Scientist: A phenylalanine near the target's C-terminus is surrounded by side chains from two helices of our 93-residue minibinder. The target is the addiction module toxin RelE from Bacillales.

Target sequence: MKTLEDLQALVLEKYNVDLRFVEDVKQDIKAINKGHRQTVLLEILKRAKQGPLFKPDGVAESLHGDLHGFARIKSKSLNIRVIYRPVEGRPIRMEVIAIGPRDRKKAYRMAAERLQKFFMEMD

Starting binder: SIRLVRRRERLKRMVRRVFERIAASPNGTAAELRDMIRQLQRIARRLRKLIREVKRAVRRDPRAFSALESIAYFLLNAVFQFILNLRRRLRAL

Folding the sequences together gives this model.
């Protein structure tokens, strides 16, 4: 499993999760060191397996403020955050808005700045 | 309830229409920008009112209404981002 498309197909087939990405996330992946990209994809896969909805239906916790209704996935080894919105349904949707470094809340700022585009692409 | 979902969907359509207006006006006048901000502020007030009602519904039935609450907050936060971006444009004129 090496691409976003491979990941999308896998989580849909195995976990009935419709994984979507805003266009900006393609560049977010390219900004990650090539050797670390698969680790980030595996963290997303793990969340889809665990249950991407908010507790108690899944494992996620809602962020606060500008990102209320969004969840985060932490890659501790890479110091990276994946920010997504879980949406109930069949399939469950995971809508990724940003992937970026934890440093100085960069991933969270990236996500907040994309809310307008996210509305356009996902709603 | 179906009533709260319909209100959210109506407000979402209103936000989309303002977005389309913004996209159609890349060189809008100060008056046009201010008018679009006023439209978004009216939508934000209606979203806050909806959120209060949805929060009461969540207290009664969290499983039935938590998704509606999350989407309503998302819409409100998106509206605030639209307003901030329009204010930036207005200051640049």

How do they meet?

Colleague: The structures and binding outcomes are all computational estimates, with nothing measured. That residue is target Phe119, on a helix, contacted by Val15 and Arg16 from the binder's first helix and Phe74, Leu75 and Phe82 from its third. The third helix also reaches target loop residues, including Asp57, Asp66 and His68.

Scientist: Call the best design so far the parent sequence. How does a variant with binder Phe19 to Lys and Ala67 to Arg compare with it?

Colleague: It is predicted to fall far short. In the parent sequence, Phe19 on the first helix rests against target Met120, while Ala67 on the third grazes target Glu88. The variant has no reliable placement. A charge may suit the methionine's surface poorly, but the two edits cannot be separated here.

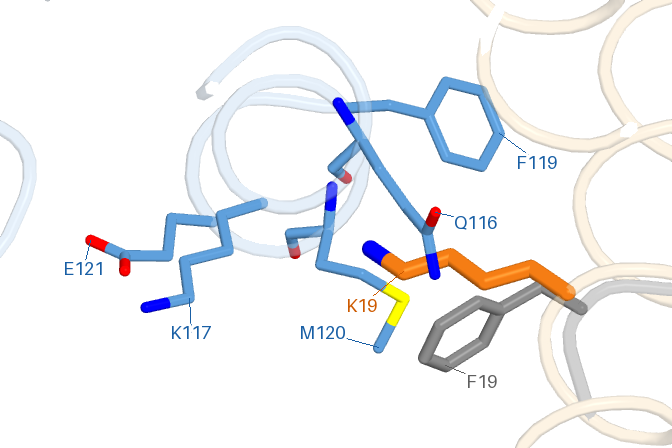
Binder Phe19 to Lys, overlaid on the earlier pose, with the old side chain gray, the new one orange and target residues, including Phe119 and Met120, blue. These views use one predicted model apiece and draw its polar contacts as dashes; the text counts only contacts that most of the models share.

Scientist: How does Ile71 to His fare?

Colleague: Far better, by prediction. Ile71, on the binder's third helix, has no lasting target contact, whereas histidine forms a hydrogen bond to target Asp123. A ring that can donate a hydrogen bond probably suits this acidic residue better than a hydrocarbon does. His71 joins the parent sequence.

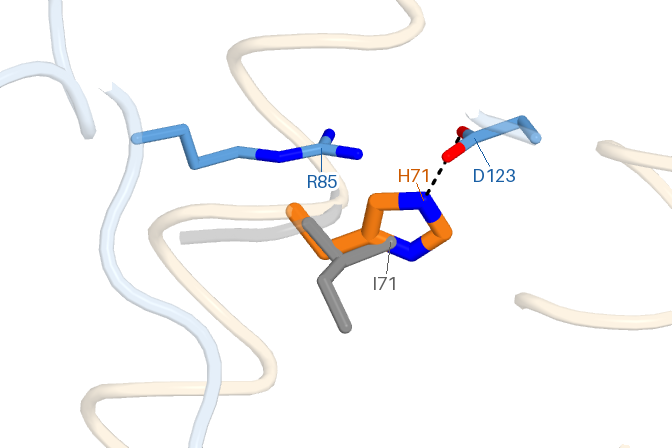
Binder Ile71 to His, with target Arg85 and Asp123.

Scientist: What happens to predicted affinity with Ala67 to Lys?

Colleague: It falls sharply. Alanine only brushes target Glu88, and although lysine might seem a natural partner for that acid, no credible bound arrangement emerges. The contacts don't explain why. Since the arginine variant also suffers, this position may have little tolerance for a long, positive side chain.

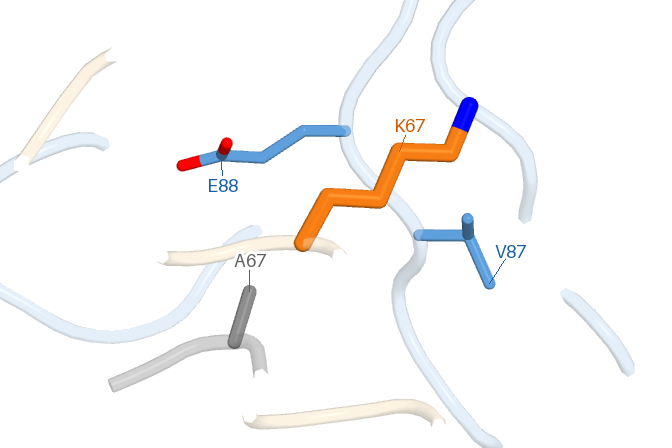
Binder Ala67 to Lys, with target Val87 and Glu88.

Scientist: What is the binding consequence of Phe82 to Glu?

Colleague: Decline, and a large one in the predictions. Binder Phe82 lies against target Gln116 and Phe119, and with glutamate the binder's position becomes uncertain. A carboxylate is costly to strip of water, so placing one beside the target's aromatic ring is a plausible cause. That doesn't tell us whether the binder's own ring is needed.

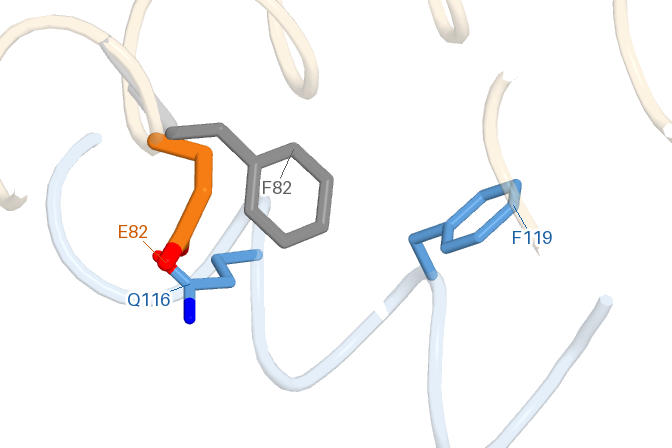
Binder Phe82 to Glu, overlaid on the earlier pose, with target Gln116 and Phe119.

Scientist: Can I order Arg63 to Gly without worrying about losing binding?

Colleague: No, binding is expected to drop. Arg63, on the binder's third helix, makes a salt bridge with target Asp57, while glycine keeps no consistent contact. Losing that charge pair is the likely reason, though glycine's flexibility could also loosen the helix.

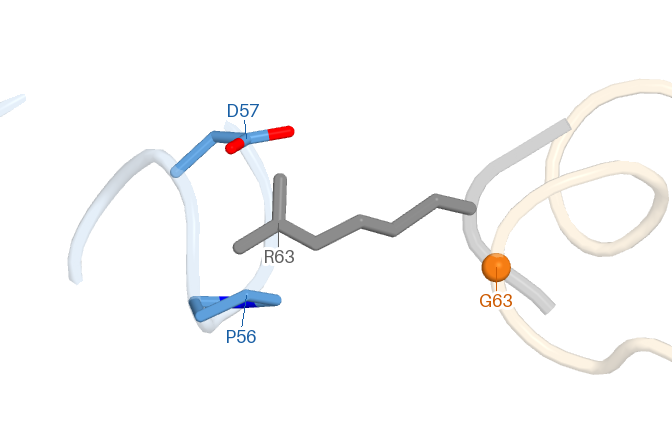
Binder Arg63 to Gly, with target Pro56 and Asp57.

Scientist: How does His71 to Glu, together with Gln81 to Met, compare with the parent sequence?

Colleague: Its computed affinity falls well short. Glu71 loses the hydrogen bond to target Asp123 and may repel that acid. Further along the third helix, Gln81 touches target Glu113 and Gln116, whereas methionine touches Leu115 and Gln116. Binder Lys12 gains a salt bridge with Asp123, which doesn't rescue the variant. Either edit could be responsible, and neither is kept.

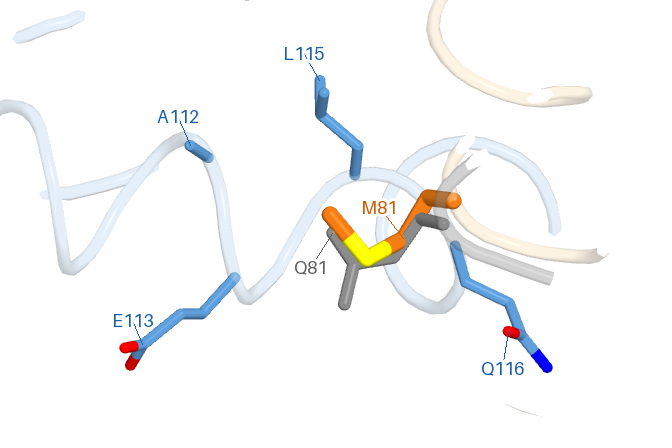
Binder Gln81 to Met, with target Glu113, Leu115 and Gln116.

Scientist: And how does Arg16 to Gln fare?

Colleague: Much worse, as modelled. Binder Arg16 lies against target Phe119 and hydrogen-bonds to the backbone of Asp123. The variant yields no trustworthy complex, so I can only infer that glutamine, shorter and uncharged, struggles to do both jobs.

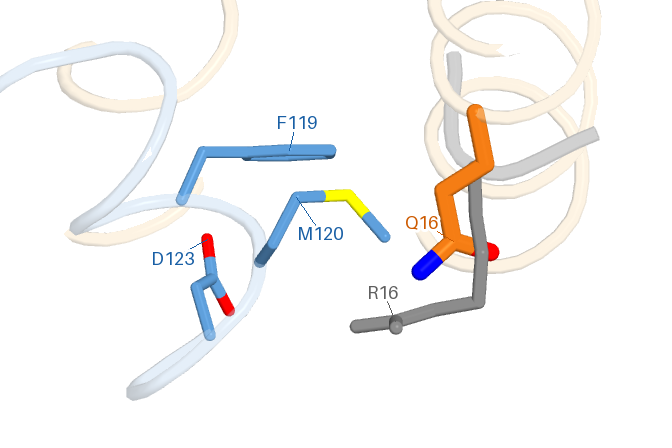
Binder Arg16 to Gln, with target Phe119, Met120 and Asp123.

Scientist: Describe the change in predicted affinity from Arg63 to Tyr with Gln81 to Asn.

Colleague: Predicted affinity falls steeply, and where the binder sits is unclear. Tyrosine cannot reproduce the salt bridge to target Asp57, and asparagine has less reach than the glutamine that meets target Glu113 and Gln116. Both could contribute, in unknown shares.

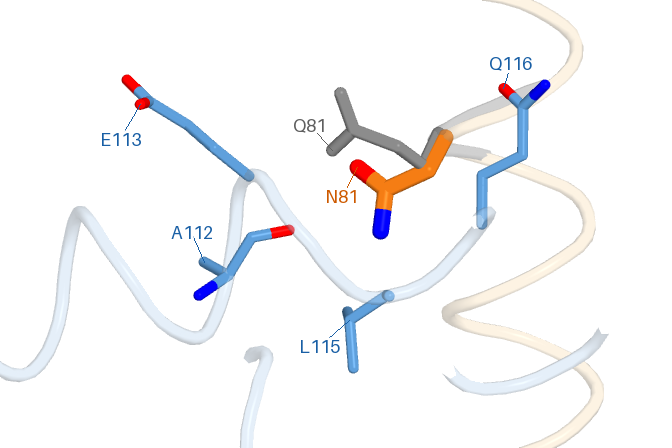
Binder Gln81 to Asn, overlaid on the earlier pose, with target Glu113, Leu115 and Gln116.

Scientist: Give me a short verdict on Ser70 to Arg in the binder.

Colleague: A large predicted improvement. Serine, on the third helix, only skims target Phe54, His68 and Gly69, while arginine settles against Phe54 and Gly69. Its length probably closes the gap to these loop residues, and its flat, positive end is well suited to an aromatic neighbor. Arg70 is carried forward with His71.

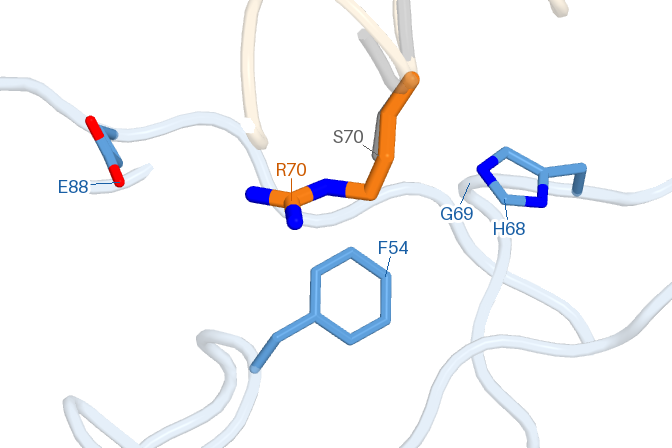
Binder Ser70 to Arg, with target Phe54, His68, Gly69 and Glu88.

Scientist: Could I take that Arg70 to Glu without losing binding?

Colleague: No, expect a severe drop. Arginine's packing against target Phe54 and Gly69 gives way to a complex that can't be modelled with confidence. Glutamate is shorter and oppositely charged, so taken with serine, it suggests that reach, positive charge or both matter here.

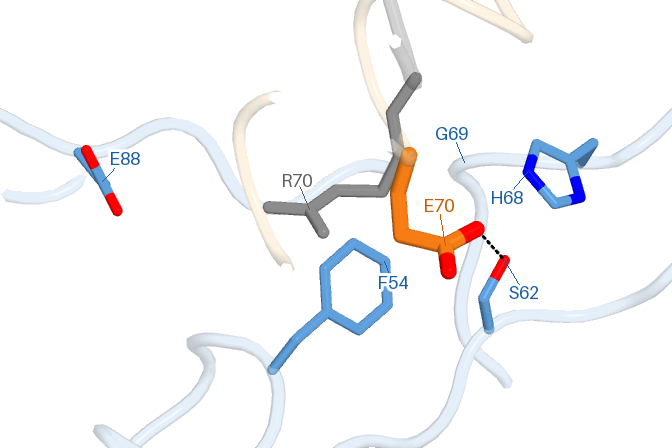
Binder Arg70 to Glu, with target Phe54, His68, Gly69 and Glu88.

Scientist: How does Val15 to Ile compare with the parent sequence?

Colleague: The two match closely in predicted affinity. Either side chain contacts target Phe119 from the first helix, so the extra carbon seems to be accommodated. Binder Ala78 also picks up a contact with target Leu115, without a clear benefit. Valine stays.

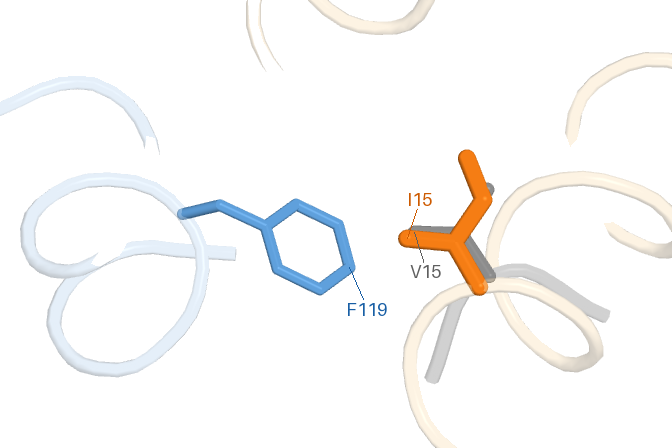
Binder Val15 to Ile, with target Phe119.

Scientist: How does Ala67 to Lys fare alongside Phe74 to Gln?

Colleague: Far worse in the predictions, with no dependable binding geometry. Binder Phe74 nestles among the target's Phe70, Arg85, Leu115, Phe118 and Phe119, a largely hydrophobic pocket that a polar amide would probably fill poorly. But Lys67, near target Glu88, is already very damaging alone, so this variant doesn't establish the cost of losing the ring.

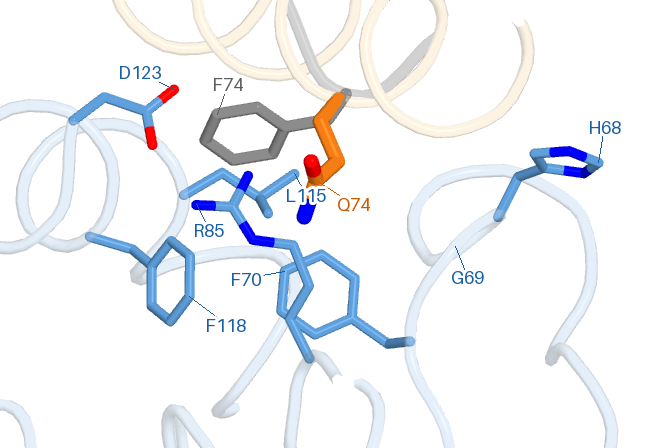
Binder Phe74 to Gln, overlaid on the earlier pose, with target residues including Phe70, Arg85, Leu115 and Phe118.

Scientist: What does Val15 to Tyr do to predicted affinity?

Colleague: It falls a long way. Valine fits against target Phe119, as does isoleucine, but the tyrosine variant finds no convincing fit. Its bulky ring and polar hydroxyl may be more than this spot can accommodate.

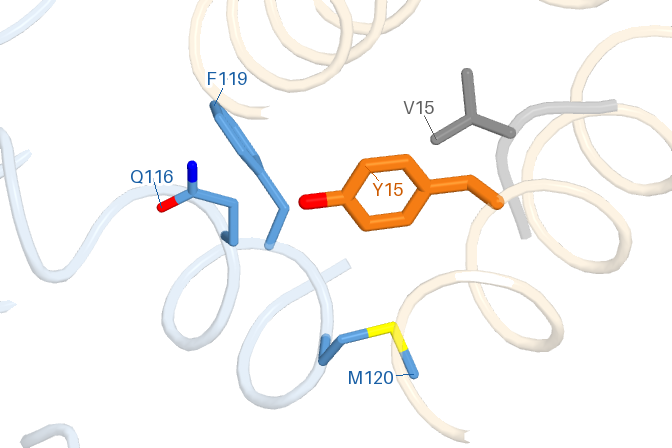
Binder Val15 to Tyr, with target Gln116, Phe119 and Met120.

Scientist: Briefly, what is the consequence of Phe80 to Lys with Phe82 to Ala?

Colleague: A predicted improvement. On the third helix, Phe80 has no regular target partner, and lysine just reaches target Asp66. Ala82 keeps the contact with target Gln116 but gives up Phe119. Meanwhile binder Phe19 gains contacts with Gln116 and Phe119, and binder Ala78 with target Leu115.

The smaller residue may let its neighbors settle closer, though neither edit can take the credit alone. The earlier trouble with Glu82 now looks more like a matter of charge than of a missing ring. Both edits enter the parent sequence.

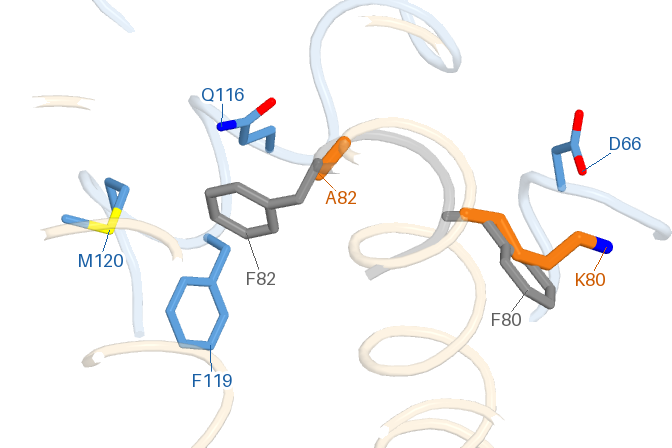
Binder Phe82 to Ala and Phe80 to Lys, with target Asp66, Gln116, Phe119 and Met120.

Scientist: Can I order Val15 to Leu without sacrificing binding?

Colleague: Yes, binding is expected to hold about steady. Leucine meets target Phe119 as valine does, while binder Ala82 loses its contact with target Gln116. Modest aliphatic side chains appear interchangeable here, and the parent sequence keeps valine.

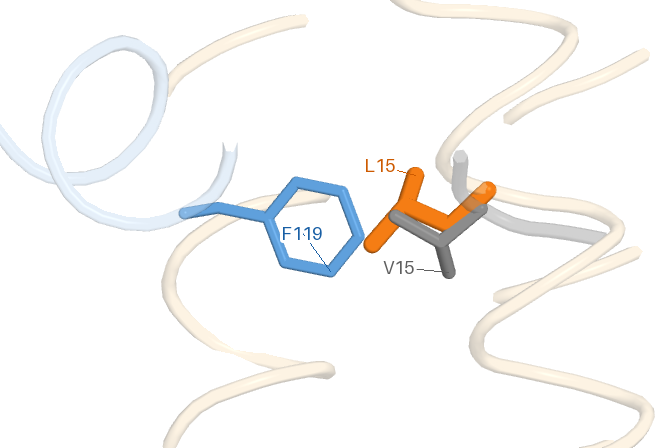
Binder Val15 to Leu, with target Phe119.

Scientist: How does Lys12 to Arg with Phe19 to Met compare?

Colleague: It is predicted to match the parent sequence closely. On the first helix, Lys12 touches target Phe119 and Asp123, and arginine retains only Phe119. Met19 covers target Gln116, Phe119 and Met120 just as Phe19 does, suggesting that a flexible hydrophobic chain can stand in for the ring. Neither edit is adopted.

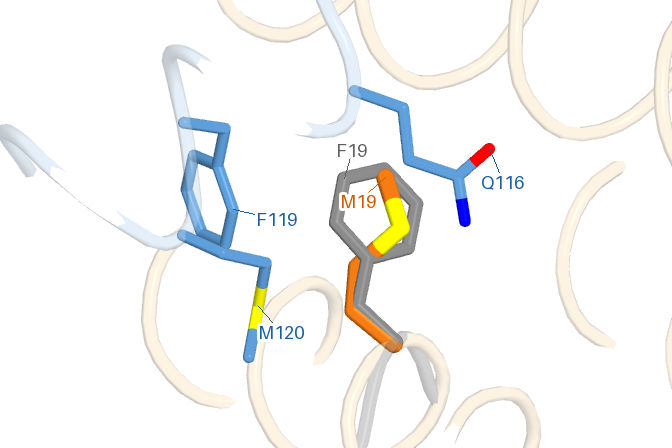
Binder Phe19 to Met, with target Gln116, Phe119 and Met120.

Scientist: Which design comes out best overall?

Colleague: The one carrying Ser70 to Arg, Ile71 to His, Phe80 to Lys and Phe82 to Ala. Its predicted binding is far better than the starting binder's, and its interface is modelled with confidence.

Final binder: SIRLVRRRERLKRMVRRVFERIAASPNGTAAELRDMIRQLQRIARRLRKLIREVKRAVRRDPRAFSALERHAYFLLNAVKQAILNLRRRLRAL

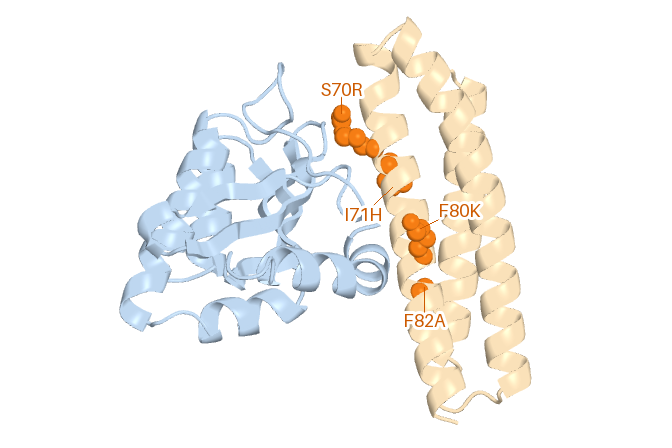
The whole final complex, with the target pale blue, the binder pale orange and side chains that differ from the start as orange spheres.

Scientist: So what does this target want from a binder?

Colleague: The predictions favor hydrophobic cover around target Phe119: valine, isoleucine or leucine at binder position 15, and phenylalanine at 19, or perhaps methionine, seen only with Arg12. Binder Phe74 occupies the neighboring pocket and Leu75 meets Phe119, though neither is varied alone. Ala82 is favored when paired with Lys80.

Around that core, they favor binder Arg16 and His71 for hydrogen bonds to target Asp123, Arg70 against target Phe54 and Gly69, and Arg63 opposite target Asp57. Binder Asn77 hydrogen-bonds to the backbone of target Gly65 and Asp66, and binder Asn85 to target Gln116, but their importance is untested.

In the binder, the predictions argue against tyrosine at 15, glutamine at 16, glycine at 63, lysine at 67 and glutamate at 70 or 82. Lysine at 19, arginine at 67, glutamate at 71 and glutamine at 74 are also suspect, although that evidence comes only from paired edits.